# Side-chain changes in a minibinder against an OmpR/PhoB-type domain-containing protein

A tyrosine on a largely helical surface is the landmark of this site on an OmpR/PhoB-type domain-containing protein from Actinomycetes. All structures and binding effects described here are computed, and none has been measured.

Target sequence: MRYEILGPLRVVDGDDVLTISAHKMEVLLATLLIRSGQVVSLDQLITEIWNHDPPKRATAALYVYVSQLRKLLSGGGRATSPIRTRTPGYQLCPGDDELDLEQFQDLVNAGRQATRAGRHEQAVAAYREALGLWRGPVLSELRDGPIVTGFVSWLEEVRLECSEKLVESSLALGWHREVVGFLYAQITEHPLHEAFYRQLMQALYRSERRADALNVYQIARTTLREQLGLEPGRALRETQQSILVADERLDVRTAV

Starting binder sequence: FSDLETFENLYSAFFKSKNPKLKIAIFKNMIRLAKRSGDPFIFYFFKNFKKYFIKFLKKLKKKK

Co-folded model of the target and the binder:
Amino acid sequence: MRYEILGPLRVVDGDDVLTISAHKMEVLLATLLIRSGQVVSLDQLITEIWNHDPPKRATAALYVYVSQLRKLLSGGGRATSPIRTRTPGYQLCPGDDELDLEQFQDLVNAGRQATRAGRHEQAVAAYREALGLWRGPVLSELRDGPIVTGFVSWLEEVRLECSEKLVESSLALGWHREVVGFLYAQITEHPLHEAFYRQLMQALYRSERRADALNVYQIARTTLREQLGLEPGRALRETQQSILVADERLDVRTAV
Amino acid sequence: FSDLETFENLYSAFFKSKNPKLKIAIFKNMIRLAKRSGDPFIFYFFKNFKKYFIKFLKKLKKKK
């Protein structure tokens, strides 16, 4: 069985996508998956599912959701449910099941190790595969409680760092033309993240597209002013200045 | 990134962006890709998308 949380929650049993019939059941499963291998207390689960508005018999409702999830996940000839009762709550023990989050973390670590070893082509492959596991916003529509919300915020920061590292490794390989489209998508999705503008300017400059690089700076400046009342930071300003000066003393190699 | 992956990224970004200058920059990159790629699917899709972009430019001129 495979669990996917790097997007809308999805559970795949062989070729079948399992249907979870209730939103609260999805929240319960997502919480246990985020905390895979850890005990999540009844109180934590109740807070995550109902926040500040638990029903009178919240514990009884939780038992029903656990029972229904156990039934759903017992397919495929399992002897025991992956959801275990562990006082003071429940624990998801996946066994041999796959979790896309775990695969993502392993690939990110492989990318980091390859980068430290100077193996940039391997680093790019690992980072691309890691980002390829994402099907959309993490656990979309399930972000009501503190456990899911806090984890999603942290993991989306890891995704941003992964995207930055992918581009950094690609630029080290001289693949500046190949990342331009990706970087335009990144600044669209993250218009306040200055690192992507700096990287896009560098990629465009090294692609002999100086005018386009300067245009990207102006887009960043306008966006930061309009949305935050801020000027571009030092790294972004210095990149613009280097592009202006290097037009008189051009050397593409100095950008690497 | 394959040419198809790059085109899909640019296409999605164009419709998500609320910045007219960024939309124009994205469209220019889609032109570059369509000319470079030779992929019939990208060419067909871009040809139809070009009509939409021309309507977008007319709306910008009308506002001015």

That tyrosine is target Y184. The binder has three helices and faces the site with the first two. Residues 1 to 64 belong to the binder, and all higher numbers to the target. Each candidate is built from and compared with the template, the best design up to that point.

(1) A13S and A25G alter a helix 1 alanine resting on target A185 and T188 and a helix 2 alanine against Y184. The variant is predicted to bind far less avidly than the template. No reliable binding mode emerges. Serine adds polarity to a close contact and glycine tends to destabilize helices, so either could be responsible.

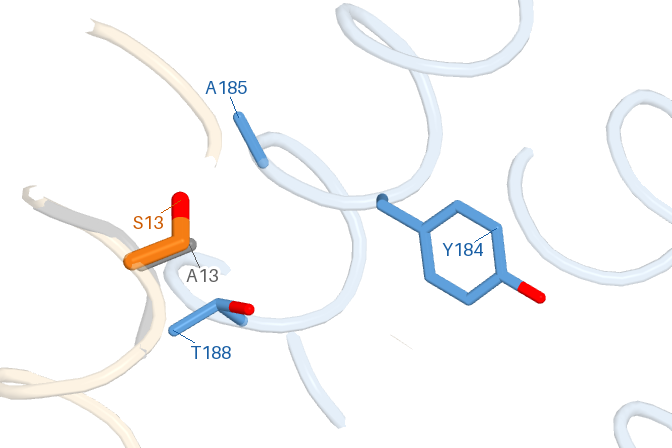
A13S beside target Y184, A185 and T188, with the old side chain gray, the new one orange and target residues blue. Throughout, dashed lines are the polar contacts of just the one model drawn; the discussion ignores those that don't recur across predictions.

(2) F1A, L10V and L22M change the N-terminal residue on target L166 and F182, a helix 1 leucine on G181, and a helix 2 leucine among Y184, I187, T188 and I219. Predicted binding drops sharply, and the binder cannot be placed with confidence. Three hydrophobic contacts are reshaped at once, so the cost of each is unknown.

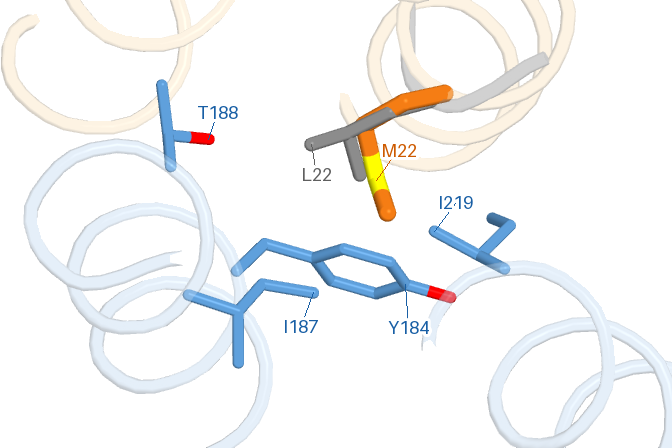
L22M, overlaid on the template's pose, with target Y184, I187, T188 and I219.

(3) N9F replaces a helix 1 asparagine that touches target A185. It leaves the modelled hold on the target tighter. F9 keeps that contact and adds G181 and F182, probably because a broad nonpolar ring can cover the surface that glycine and alanine leave open. This candidate becomes the template.

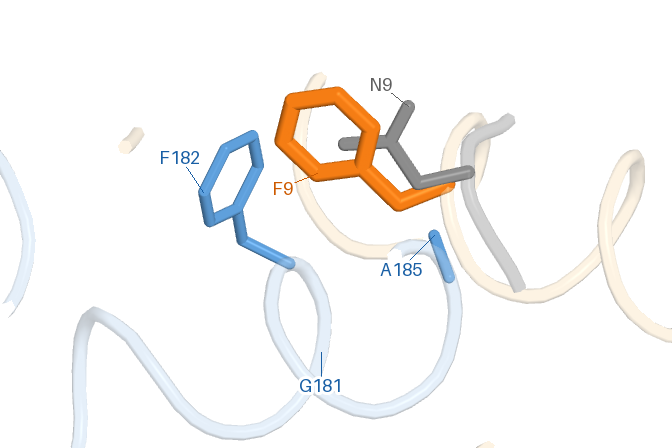
N9F with target G181, F182 and A185.

(4) K16H and L22Y replace the helix 1 lysine salt-bridged to target E189 and the leucine beside I187. The variant is expected to bind much less avidly, and its position is unresolved. Histidine is shorter than lysine and mostly uncharged, while tyrosine may crowd the leucine's site.

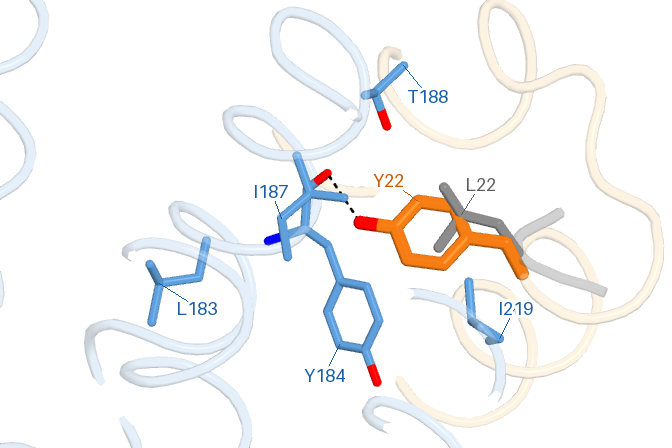
L22Y with target L183, Y184, I187, T188 and I219.

(5) F1E and S17D place acids at the N terminus, which now lies on target R128, L166 and F182, and at a loop serine grazing T188. Computed binding falls steeply, with no dependable complex. Glutamate may suit the nonpolar L166 and F182 poorly, or aspartate may be repelled by nearby E189.

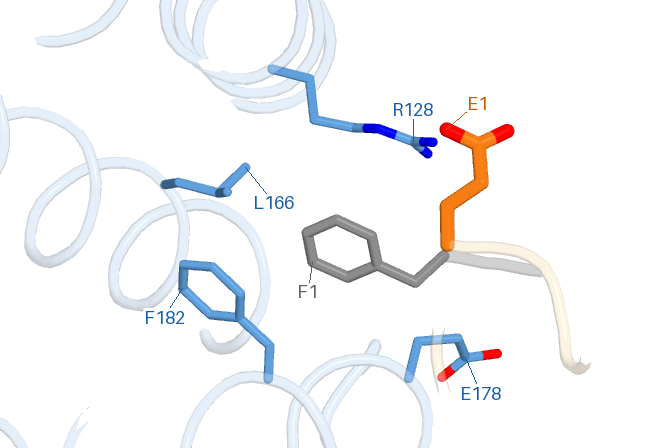
F1E, overlaid on the template's pose, with target R128, L166, E178 and F182.

(6) K21E, N29S and I31K alter helix 2, where K21 lies against target I219, N29 touches Y184 and hydrogen-bonds to R209, and I31 has no lasting contact. They leave the predicted hold far looser. E21 only brushes I219, S29 retains Y184 without the hydrogen bond, and K31 stays off the target. A13 and L22 both lose T188, suggesting a shift of the binder that cannot be assigned to one mutation.

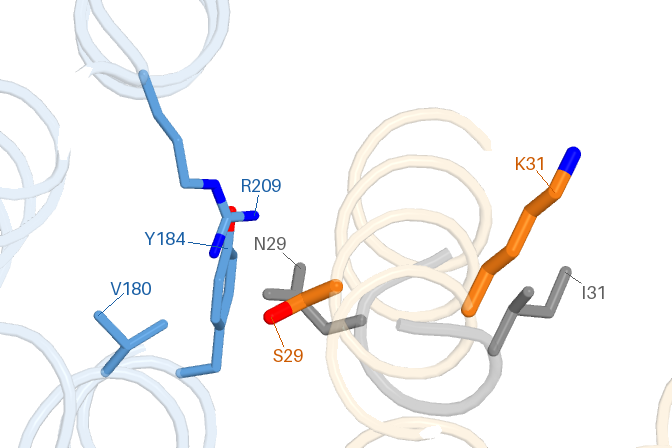
N29S and I31K with target V180, Y184 and R209.

(7) F9A, L10Q and L22N remove the ring over target G181, F182 and A185, the leucine now touching G181 and Y184, and the leucine beside I187. The variant is likely to bind far less avidly, and no credible arrangement is found. Small or polar replacements presumably strip too much hydrophobic surface from the interface.

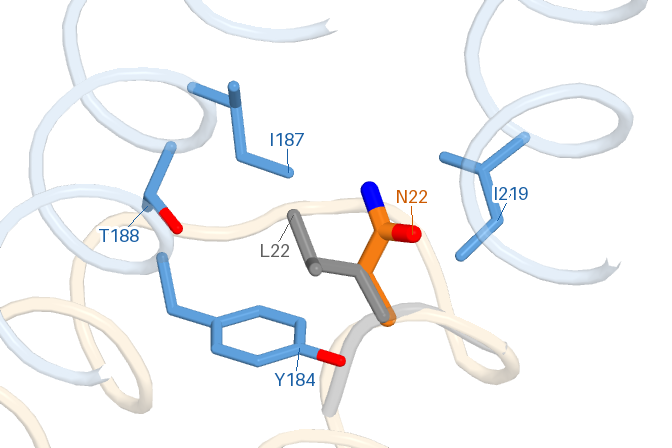
L22N, overlaid on the template's pose, with target Y184, I187, T188 and I219.

(8) L10K, A13M and K21L change the residues facing target G181 and Y184, A185 and T188, and I219, respectively. Modelled binding drops heavily, and the binder's placement is uncertain. A buried charge at position 10 or excess bulk at position 13 could each prevent helix 1 from seating.

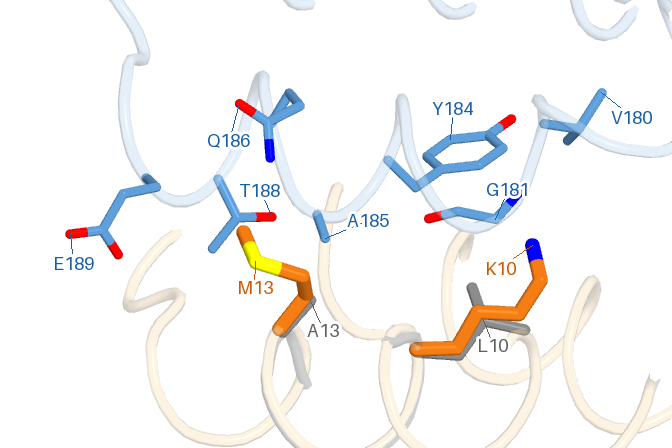
A13M and L10K, overlaid on the template's pose, with target G181, Y184, A185 and T188 among the residues drawn.

(9) L10I exchanges the leucine on target G181 and Y184 for its isomer. It leaves the computed hold looser. I10 keeps G181 but loses Y184. Shape evidently matters as well as hydrophobicity, and branching next to the backbone may keep isoleucine from reaching the tyrosine.

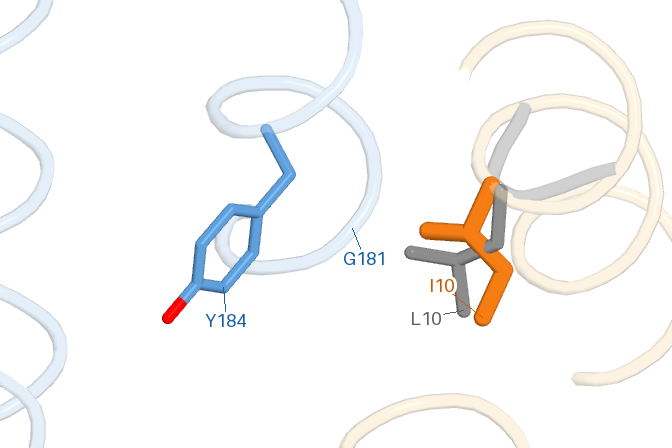
L10I with target G181 and Y184.

(10) K21L, this time alone, replaces the lysine against target I219. The variant is predicted to bind about as well as the template, which is retained. L21 makes only glancing contact with I219. The lysine therefore seems dispensable, pointing to L10K or A13M as the likelier problem in candidate 8.

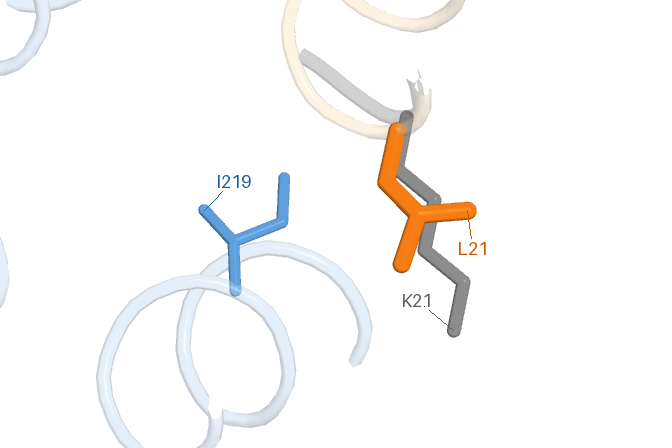
K21L with target I219.

(11) F1N, T6Q and N29W replace the ring on target R128, L166 and F182, a helix 1 threonine skimming E178 and G181, and the asparagine at Y184 and R209. Predicted binding stays level, and the template is unchanged. N1 leaves the target, while Q6 touches E178 and hydrogen-bonds to the backbone of R177 and G181. W29 spreads over V180, Y184, L204 and R209 without the former hydrogen bond. Gains and losses may cancel.

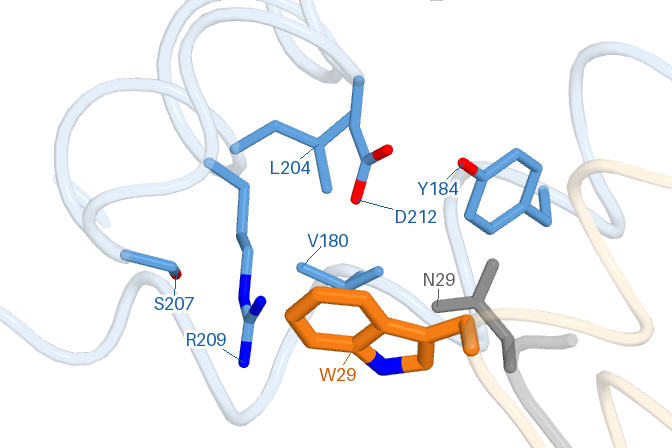
N29W with target V180, Y184, L204, S207, R209 and D212.

(12) F1L and R36N change the same terminal ring and a helix 2 arginine with no persistent target contact. They leave the modelled hold much looser. L1 keeps R128 and F182 but loses L166, N36 makes no steady contact, and F9 slips off G181. These small changes do not readily explain so large a decline, since candidate 11 gives up the terminal contacts entirely.

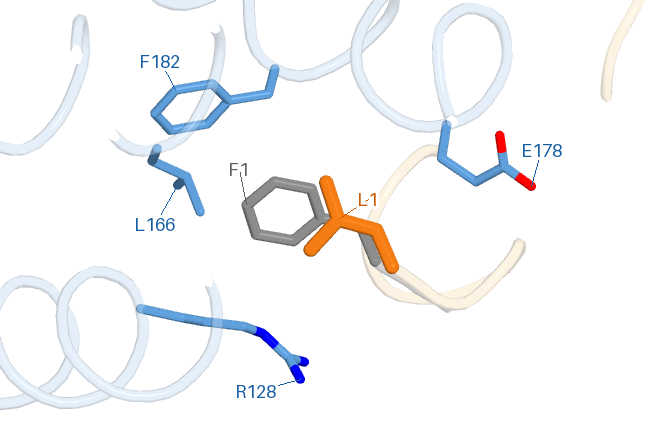
F1L with target R128, L166, E178 and F182.

(13) A13H, N19Y and L22I alter the alanine on target A185 and T188, a loop asparagine skirting I219 and T223, and the leucine among Y184, I187, T188 and I219. The variant is expected to bind far less avidly and has no well-defined placement. Histidine may be too large for position 13, and isoleucine may fit position 22 poorly, although neither is tested alone.

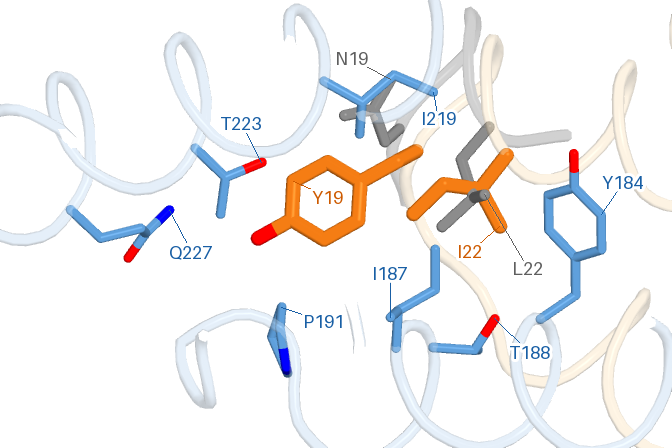
L22I and N19Y with target Y184, I187, T188, P191, I219, T223 and Q227.

(14) T6N and N29S replace the threonine skimming target E178 and G181 and the asparagine contacting Y184 and R209. Predicted binding rises. N6 rests on G181 and hydrogen-bonds to the backbone of E178, G181 and F182. S29 preserves both the Y184 contact and the R209 hydrogen bond, and R36 now reaches R177. The short amide of N6 plausibly suits backbone left accessible around a glycine, though its effect is not isolated. Both mutations enter the template.

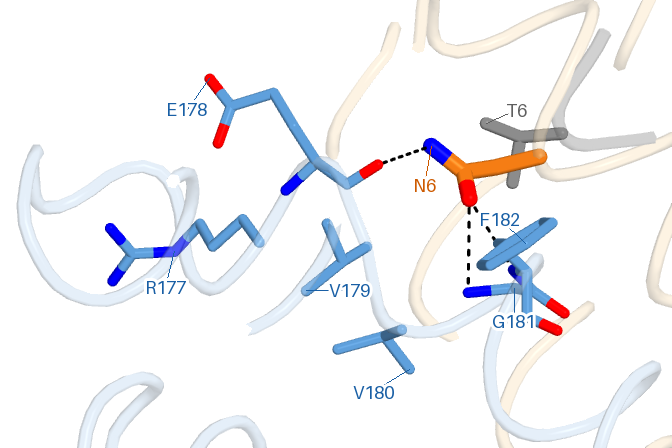
T6N with target R177, E178, V179, V180, G181 and F182.

(15) F9M, L10F and I26F change the ring over target G181, F182 and A185, the leucine on G181 and Y184, and a helix 2 isoleucine on Y184. They leave the computed hold far looser. F10 adds V180 and F26 keeps Y184, but M9 and A13 both lose A185. N6 loses its packing on G181 and its hydrogen bond to F182. The larger rings may wedge helix 1 away from the target.

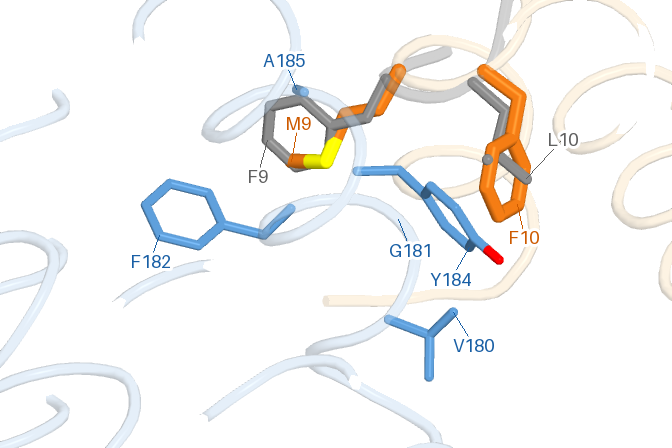
F9M and L10F with target V180, G181, F182, Y184 and A185.

(16) K62A shortens a helix 3 lysine that makes no sustained contact with the target. The variant is likely to bind about as well as the template and is not adopted. A62 also stays clear of the target, consistent with a position outside the interface.

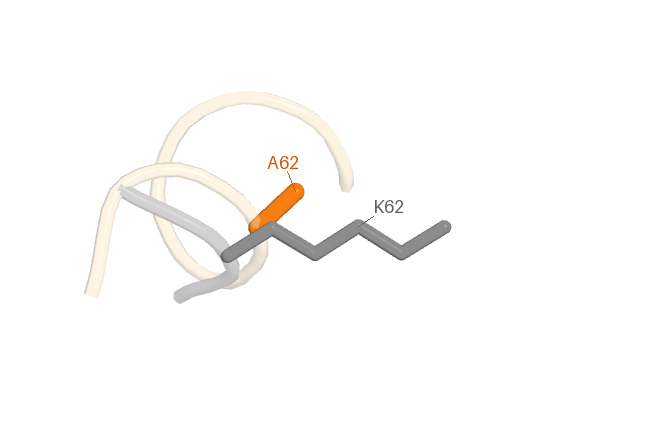
K62A, with no target residue near enough to draw.

(17) R32I replaces a helix 2 arginine that forms a salt bridge with target D212 but lies against the like-charged R209. Modelled binding stays level, so the template stands. I32 still touches R209, and binder K28 takes over the bridge to D212. That substitution of partners may explain the lack of change.

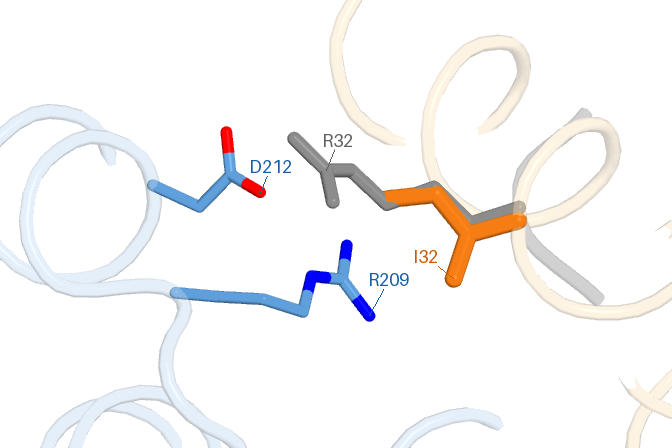
R32I with target R209 and D212.

(18) I31E, R32E and Y44K change the same arginine beside target R209 and D212, plus residues in helices 2 and 3 that lack regular target contact. They leave the predicted hold tighter, and all three are kept. E32 lies against R209, E31 and K44 remain off the target, and L22 loses I219. A more acidic helix may complement R209, but no salt bridge appears, and the contacts alone do not account for the gain.

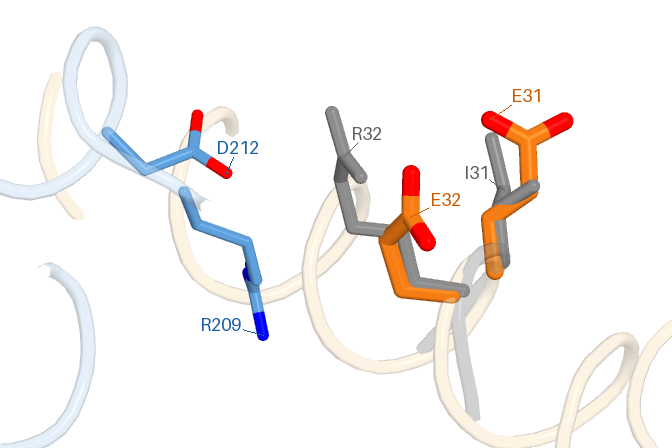
R32E and I31E with target R209 and D212.

Candidate 18 is the best design overall, carrying T6N, N9F, N29S, I31E, R32E and Y44K. Its interface is modelled with confidence, and it is predicted to bind far better than the starting design.

Final binder sequence: FSDLENFEFLYSAFFKSKNPKLKIAIFKSMEELAKRSGDPFIFKFFKNFKKYFIKFLKKLKKKK

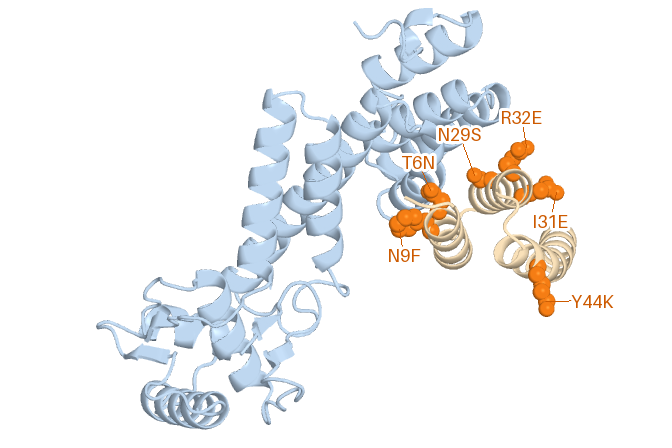
The final complex, with the target pale blue, the binder pale orange and side chains that differ from the start as orange spheres.

The predictions favor a close, mostly nonpolar fit along the target helix from G181 to T188. An aromatic ring at binder position 9 covers G181, F182 and A185, and leucine at 10 reaches Y184 where isoleucine does not. These two preferences have direct support from single mutations. Evidence from combined mutations favors keeping a small alanine at 13, leucine at 22 against Y184, I187 and T188, and isoleucine at 26 on Y184.

Around this core, the favored design places asparagine at 6 against the target backbone, a small hydrogen-bonding residue at 29 and glutamate at 32 beside R209. It retains F1 on L166 and F182, and salt bridges from E5 to R128 and K16 to E189. Positions 21 and 62 tolerate the nonpolar replacements tested alone. The predictions argue against added bulk, polarity or charge at positions 10, 13 and 22, and against even conservative exchanges of the two leucines.